A histidine with a threonine two places after it, a pairing that occurs twice in the chain, is the signature of the site examined here on bacterial RNA 2',3'-cyclic phosphodiesterase. The surrounding strands and loops carry many lysines and arginines, interspersed with hydrophobic side chains.

The target has this sequence: MGLRCFISLELSEELKRNIYVCVEKLKATRADVKWVRTENLHLTLKFLGDTTEELLKSVHERLISLSRAHNRFSLQVSGAGAFPNIKYPRVIWLGVRDSEEIIKLQHDIDESMAGLGFKRDEKQFAPHLTVGRMKSLKNMGLLIKELATLKEADFGKIEVINITLMKSELKPGGAEHFKLSEIPIGKER

The starting design is a minibinder of 67 residues: MRLTDKQVKKLARKFLKKEYGFSSKEKIKIAFYYESLNAYSVFLEDDNDVLYVKENGKVILEDEEIF

Nothing here has been tested at the bench, and all structures and changes in binding are a model's predictions. Each variant is made from the best design so far and compared with it. Mutations always refer to the binder, which at the outset has no reliably predicted position on the target.

F32I+D63F is predicted to weaken binding relative to the starting design. It removes an aromatic ring from the binder's first strand and puts one in place of an acidic loop residue. Losing a negative charge may be unhelpful against so basic a surface, but neither design docks convincingly, and the effects of the two mutations cannot be separated.

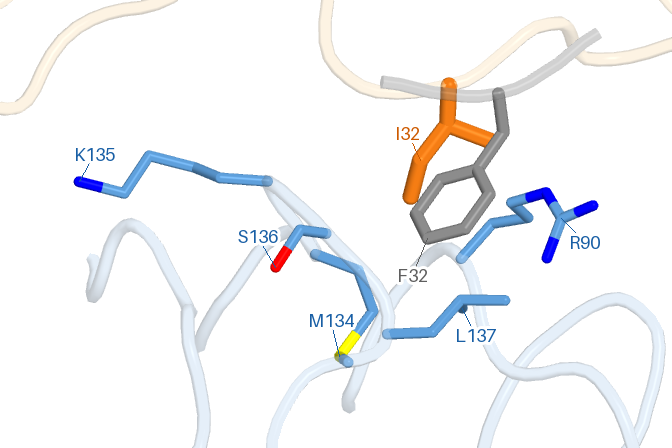
Close-up of F32I with target Arg90 and Met134 to Leu137, showing the old side chain in gray, the new one in orange and target residues in blue. Only one of the repeated predictions is pictured each time, with dashes for its possible hydrogen bonds; the text goes by what most predictions agree on, which may be fewer bonds.

With F43I, binding is predicted to weaken as well. This second-strand position stays hydrophobic but exchanges a flat ring for a smaller side chain that branches next to the backbone. The binder's placement is uncertain both before and after, so no contact accounts for the result.

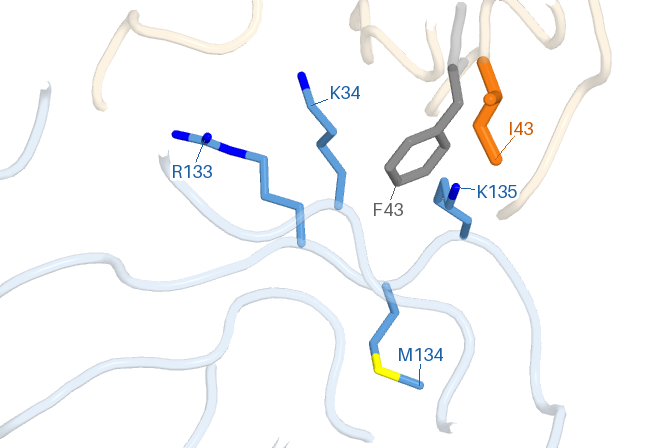
F43I is shown with target Lys34, Arg133, Met134 and Lys135.

The prediction for D47A+E62F is weaker binding than the starting design. Two binder loop positions lose their carboxylates, one to a methyl group and the other to a ring. Poorer charge complementarity is a plausible cause, although there is no dependable model of the complex to check it against.

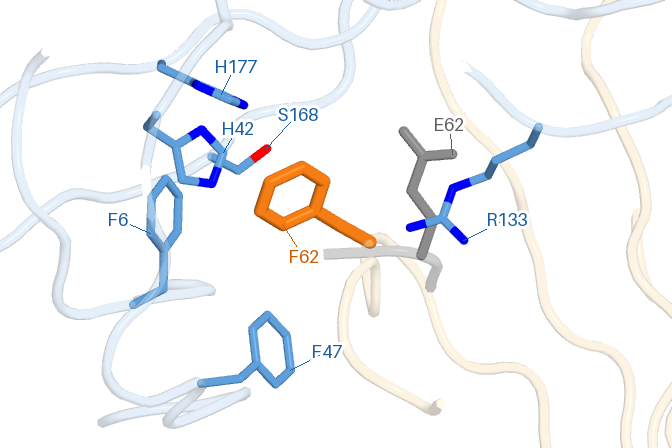
E62F appears among target residues including His42, Phe47, Arg133 and His177.

F32Y+Y34N is expected to weaken binding, leaving the starting design in place. Both mutations make the first strand more polar, adding a hydroxyl to one ring and replacing another ring with a short amide. The strand may need its hydrophobic character, but the docking remains too uncertain to say.

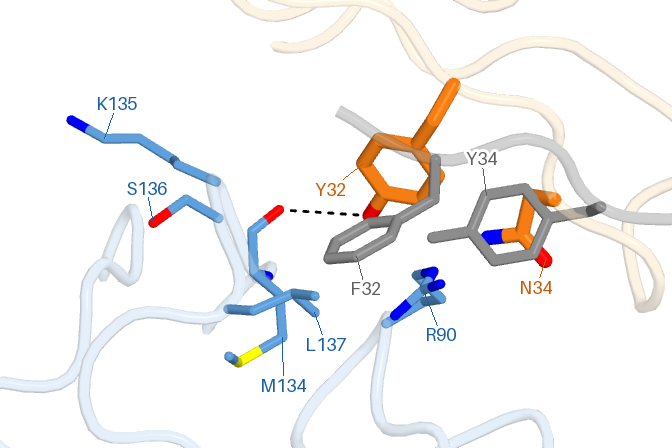
F32Y+Y34N is drawn beside target Arg90 and Met134 to Leu137.

F43L+L61H is predicted to strengthen binding, and the binder now takes a well-defined position. Its Leu43, on the second strand, lies against target Lys135, while His61, on the fourth, rests on target Leu170. Leucine may suit the hydrocarbon stem of the lysine better than phenylalanine or isoleucine does, but neither mutation can be credited alone. Both are carried forward in what becomes the best design so far.

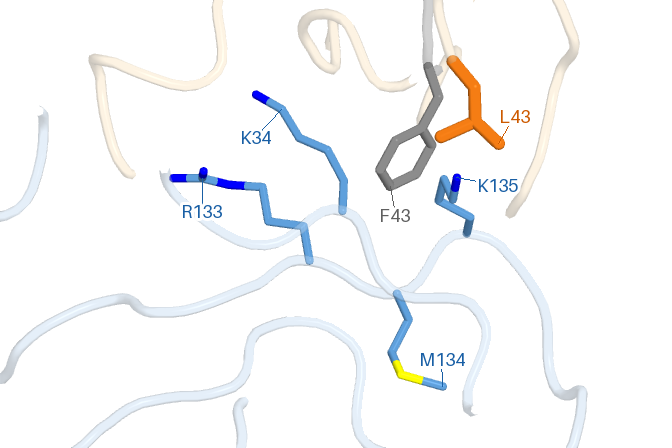
The view of F43L includes target Lys34 and Arg133 to Lys135.

Against this new reference, Y34H is predicted to weaken binding greatly. Binder Tyr34, on the first strand, leans on target Arg90, and with histidine there the complex is no longer reliably modelled. The smaller, more polar ring may be a poorer surface for the long arginine side chain to lie along.

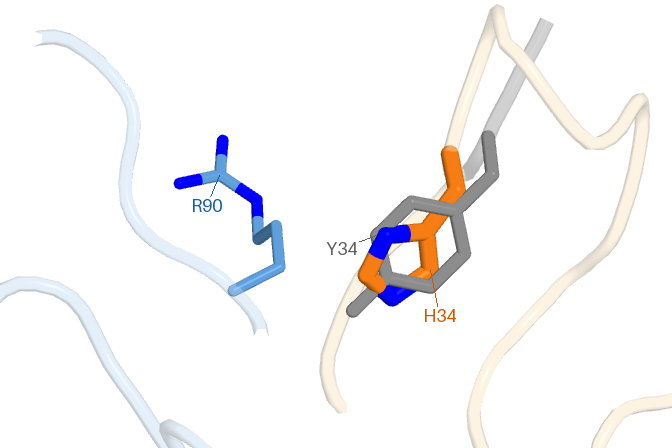
Y34H is shown next to target Arg90.

D49S+E62L sharply weakens predicted binding. In the binder's loops, Asp49 forms a salt bridge with target Lys34, touches Gly174 and hydrogen-bonds to the backbone of Ala175. Binder Glu62 pairs with target Lys34 and Arg133, also holding the arginine through packing and a backbone hydrogen bond. Neither serine nor leucine can make a salt bridge, which probably contributes to the loss of a defined binding mode.

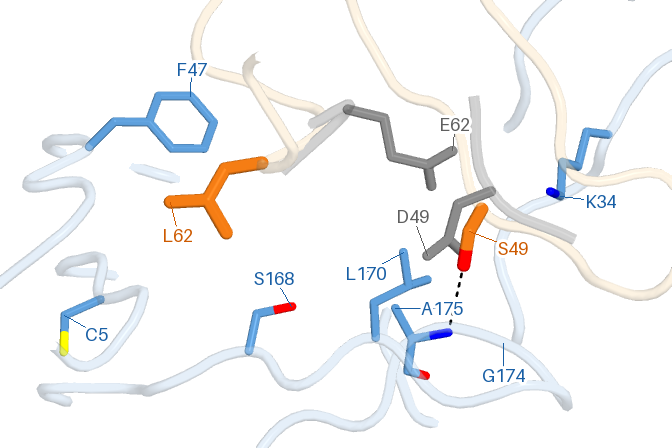
D49S+E62L appears with target residues including Lys34, Phe47, Gly174 and Ala175.

For F22M+H61L, too, the model predicts much weaker binding, with no settled placement. The variant removes the ring of binder Phe22, a loop residue lying on target Pro172, and returns His61, which meets target Leu170, to its original leucine. The result is compatible with a real role for the histidine, though the methionine could equally be responsible.

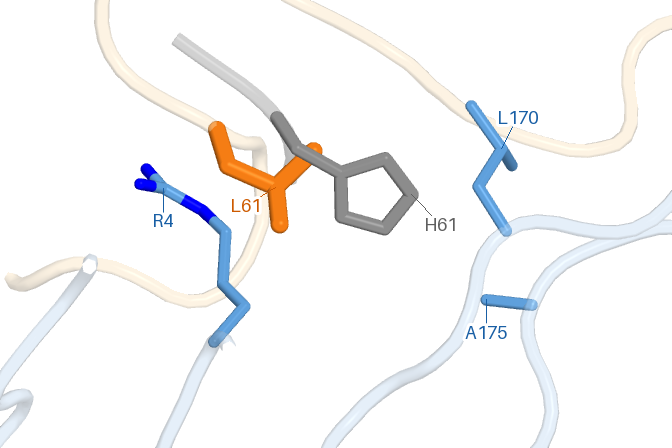
H61L is drawn with target Arg4, Leu170 and Ala175.

A31T+E62Y is predicted to weaken binding severely and leaves the docking uncertain. Binder Ala31, on the first strand, only grazes target Lys135, whereas Glu62 makes the salt bridges to target Lys34 and Arg133. Tyrosine can form hydrogen bonds but lacks the charge, making it the likelier cause, although it is not tested separately.

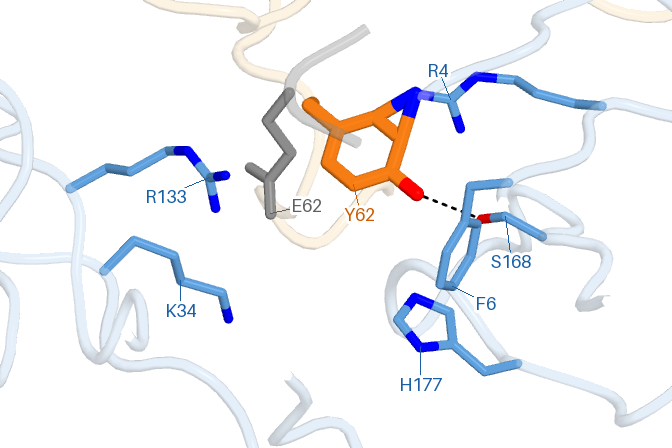
E62Y is shown among target residues including Arg4, Lys34, Arg133 and His177.

A large weakening of binding is predicted for E64D. Binder Glu64 lies in a loop against target Phe47, and the aspartate variant cannot be placed with confidence. Since the charge is unchanged and the side chain is only one methylene shorter, the position appears to depend on reach or local loop shape. A negative charge alone does not seem to be enough.

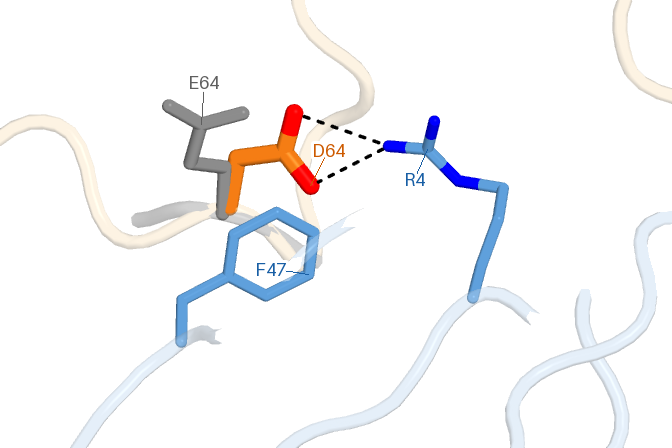
E64D appears beside target Arg4 and Phe47.

F32Q is expected to weaken binding substantially. From the first strand, binder Phe32 nestles against target Arg90, Met134, Lys135, Ser136 and Leu137. Glutamine offers a flexible polar group in place of that broad nonpolar face, and the model no longer finds a clear arrangement for the complex. This suggests that the ring acts as an anchor.

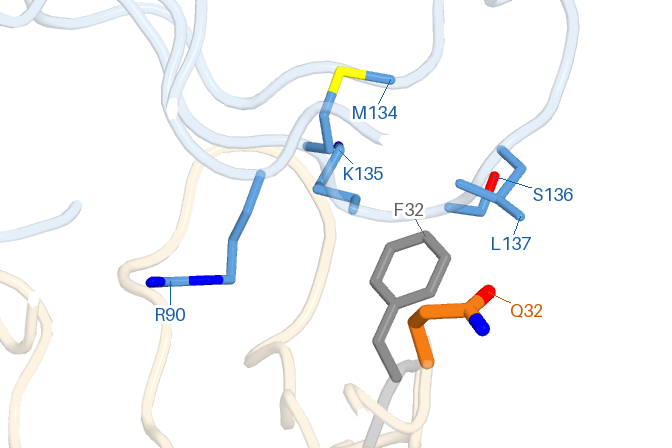
F32Q is drawn with target Arg90 and the stretch from Met134 to Leu137.

With A31T+F32M, predicted binding again weakens greatly and the binder's position becomes doubtful. Methionine keeps binder position 32 hydrophobic but may not cover target Arg90 and Met134 to Leu137 as a ring does. Threonine also adds bulk where Ala31 just brushes target Lys135, so the loss cannot be assigned to the methionine alone.

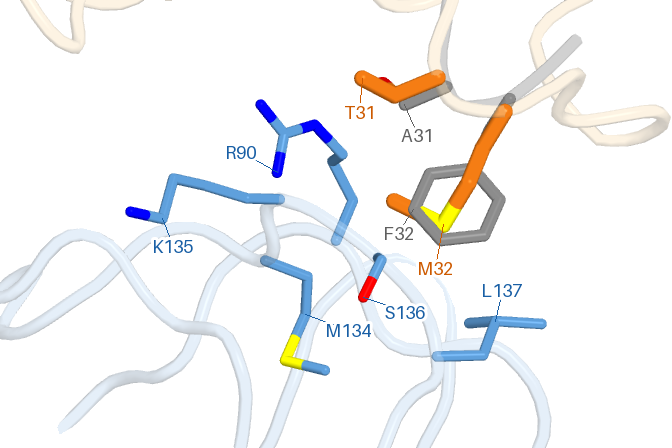
A31T+F32M is shown against target Arg90, Met134, Lys135, Ser136 and Leu137.

D47F+E64I is predicted to weaken binding by a wide margin. Binder Asp47 forms a salt bridge with target Lys135, and Glu64 contacts target Phe47. Once both loop acids are replaced by hydrophobic residues, no trustworthy docking remains. The lost charge, the branched shape of isoleucine or both may be to blame.

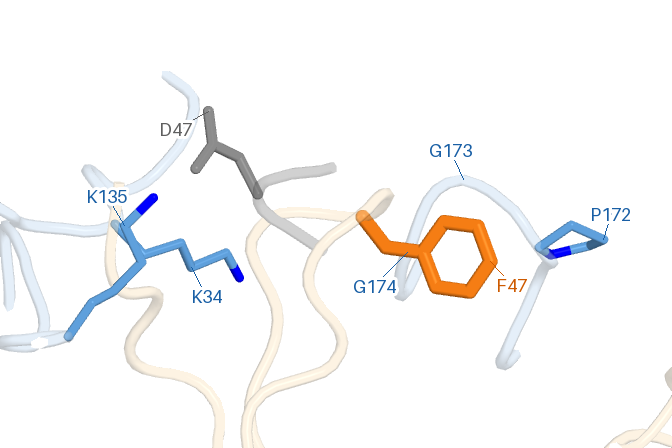
D47F, with the variant laid onto the earlier design's pose, is shown near target Lys34, Lys135 and Pro172 to Gly174.

Y34I is predicted to strengthen binding greatly, and this variant becomes the best design so far. Binder Ile34 lies against target Arg90 just as the tyrosine does, and the changes in contacts occur elsewhere. Near the binder's C terminus, Glu65 and Phe67 gain backbone hydrogen bonds to target Lys123, and Phe67 settles onto target Pro84. Meanwhile binder Asp47 loses its salt bridge to target Lys135, and Asn48 loses its contacts with target Gly173 and Gly174. A compact nonpolar side chain may let the binder seat its tail more closely, something the polar histidine at the same position apparently does not allow.

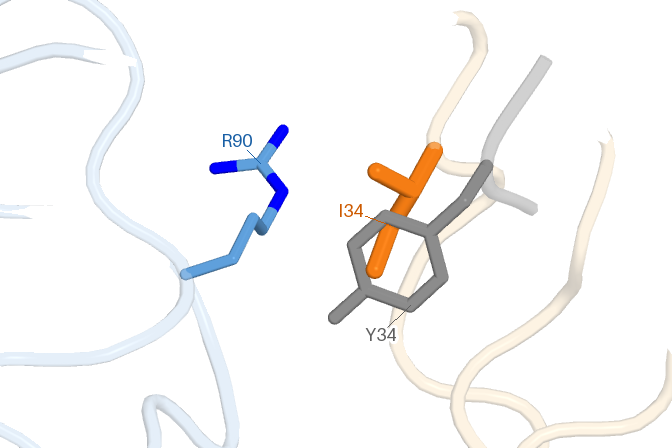
Y34I is shown next to target Arg90.

N48T+I66P strengthens predicted binding further, and both loop mutations are kept. Binder Asn48 makes a backbone hydrogen bond to target Lys34, whereas Thr48 sits against target Gly173. Pro66, like the isoleucine it replaces, makes only glancing contact with target Lys123. Elsewhere, binder Asp47 regains its salt bridge and lies along target Lys135, and Glu65 gains a hydrogen bond to target Thr44, while Asp49 gives up its salt bridge to target Lys34. Proline may stiffen the tail and threonine may adjust its own loop, but their shares of the gain are unknown.

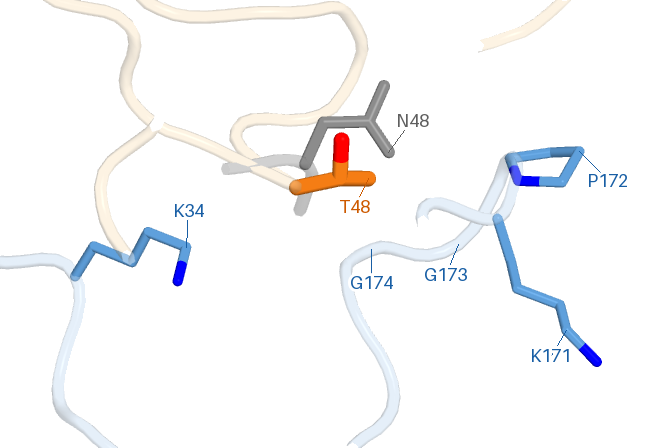
N48T appears with target Lys34 and Lys171 to Gly174.

Binding is predicted to weaken with D47L+F67L. At binder position 47, leucine trades the salt bridge and packing with target Lys135 for a hydrogen bond between its backbone and that of target Gly174. Binder Leu67 still meets target Phe83 and Val91 but misses Pro84, which the larger ring reaches. Binder Thr48 and Asp49 gain polar contacts with target Lys34, yet Tyr20 leaves target Lys171 and Thr48 leaves target Gly173. The new contacts seem not to make up for those lost.

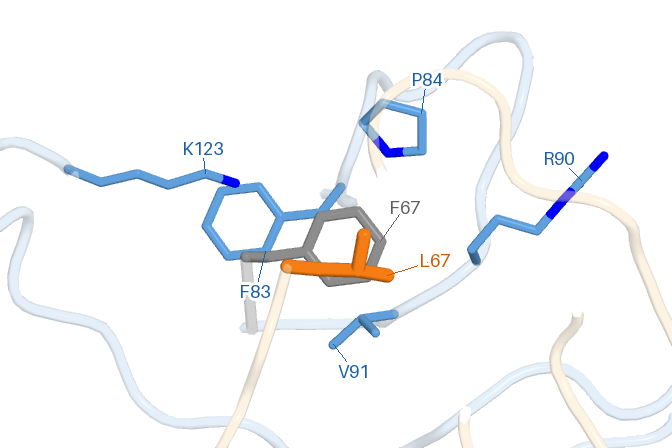
F67L is drawn with target Phe83, Pro84, Arg90, Val91 and Lys123.

F15Y+E65R is expected to weaken binding considerably. Binder Phe15, on the first helix, rests on target Leu170, while tyrosine only skims Leu170 and Arg4. Binder Glu65 hydrogen-bonds to target Thr44, His128 and Thr130, all members of the signature histidine and threonine pairs. Arginine instead lies on target Thr44, bonds to its backbone and forms a salt bridge with Asp121. Binder Leu37, His61 and Phe67 pick up contacts with target Phe83, Arg4 and His128 respectively, and Phe67 loses Pro84. A long cation probably suits this polar pocket poorly despite its new salt bridge, though the loosened helix contact may also contribute.

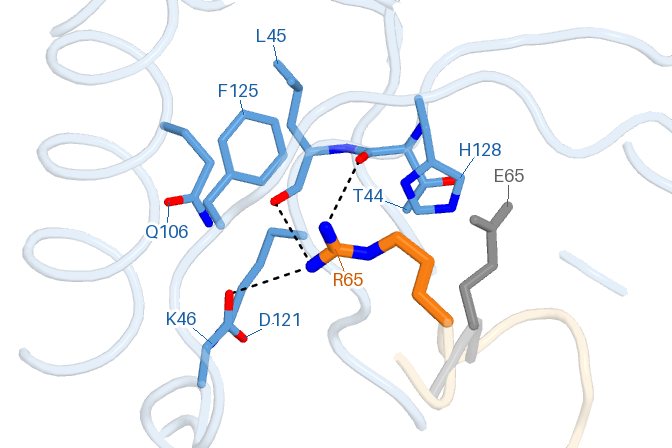
E65R is shown among target residues including Thr44, Asp121 and His128.

D63K is predicted to weaken binding drastically. In its loop, binder Asp63 forms a salt bridge with target Arg4, lies against Phe47 and hydrogen-bonds to Ser168 and His177. Lysine would bring a positive charge toward the arginine and cannot accept hydrogen bonds through its side chain, which plausibly explains why the variant has no reliable placement.

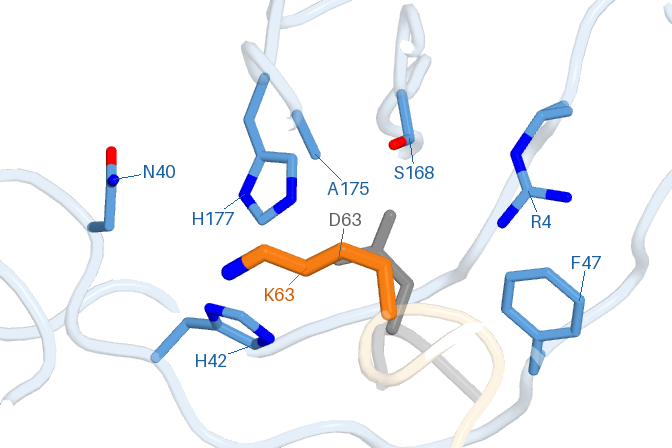
D63K, with the variant superposed on the earlier design's pose, is shown with target residues including Arg4, Phe47, Ser168 and His177.

The best design overall carries Y34I+F43L+N48T+L61H+I66P. It is predicted to bind far more strongly than the starting design, and its interface is modelled with confidence.

Its sequence is: MRLTDKQVKKLARKFLKKEYGFSSKEKIKIAFYIESLNAYSVLLEDDTDVLYVKENGKVIHEDEEPF

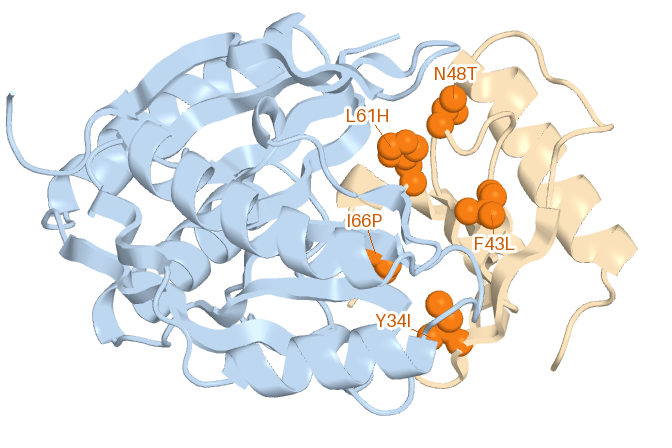
The whole final complex is shown with the target in pale blue, the binder in pale orange and the side chains that differ from the start as orange spheres.

The predictions favor a binder that presents an acidic loop to this basic site. Binder Glu62 pairs with target Lys34 and Arg133, Asp63 with target Arg4, Ser168 and His177, and Glu65 with target Thr44, His128 and Thr130. Glu64 lies on target Phe47 and is favored over the shorter aspartate. Single mutations support the choices at positions 63 and 64, while the evidence for 62 and 65 comes from paired ones. In a second binder loop, Asp47 meets target Lys135, and Thr48 and Asp49 follow the target's Gly173 to Ala175.

Around these charges, the predictions favor hydrophobic side chains of particular shapes. These are an aromatic ring at binder position 32 for target Arg90 and Met134 to Leu137, and isoleucine at 34 for Arg90. Less certainly, they include leucine at 43 for target Lys135 and phenylalanine at 67 for target Phe83, Pro84 and Val91, with binder Phe15, Glu19, Tyr20 and His61 gathered around target Leu170. The changes to avoid are neutralizing or reversing the loop acids, shortening Glu64, and placing polar side chains such as glutamine at binder position 32 or histidine at 34.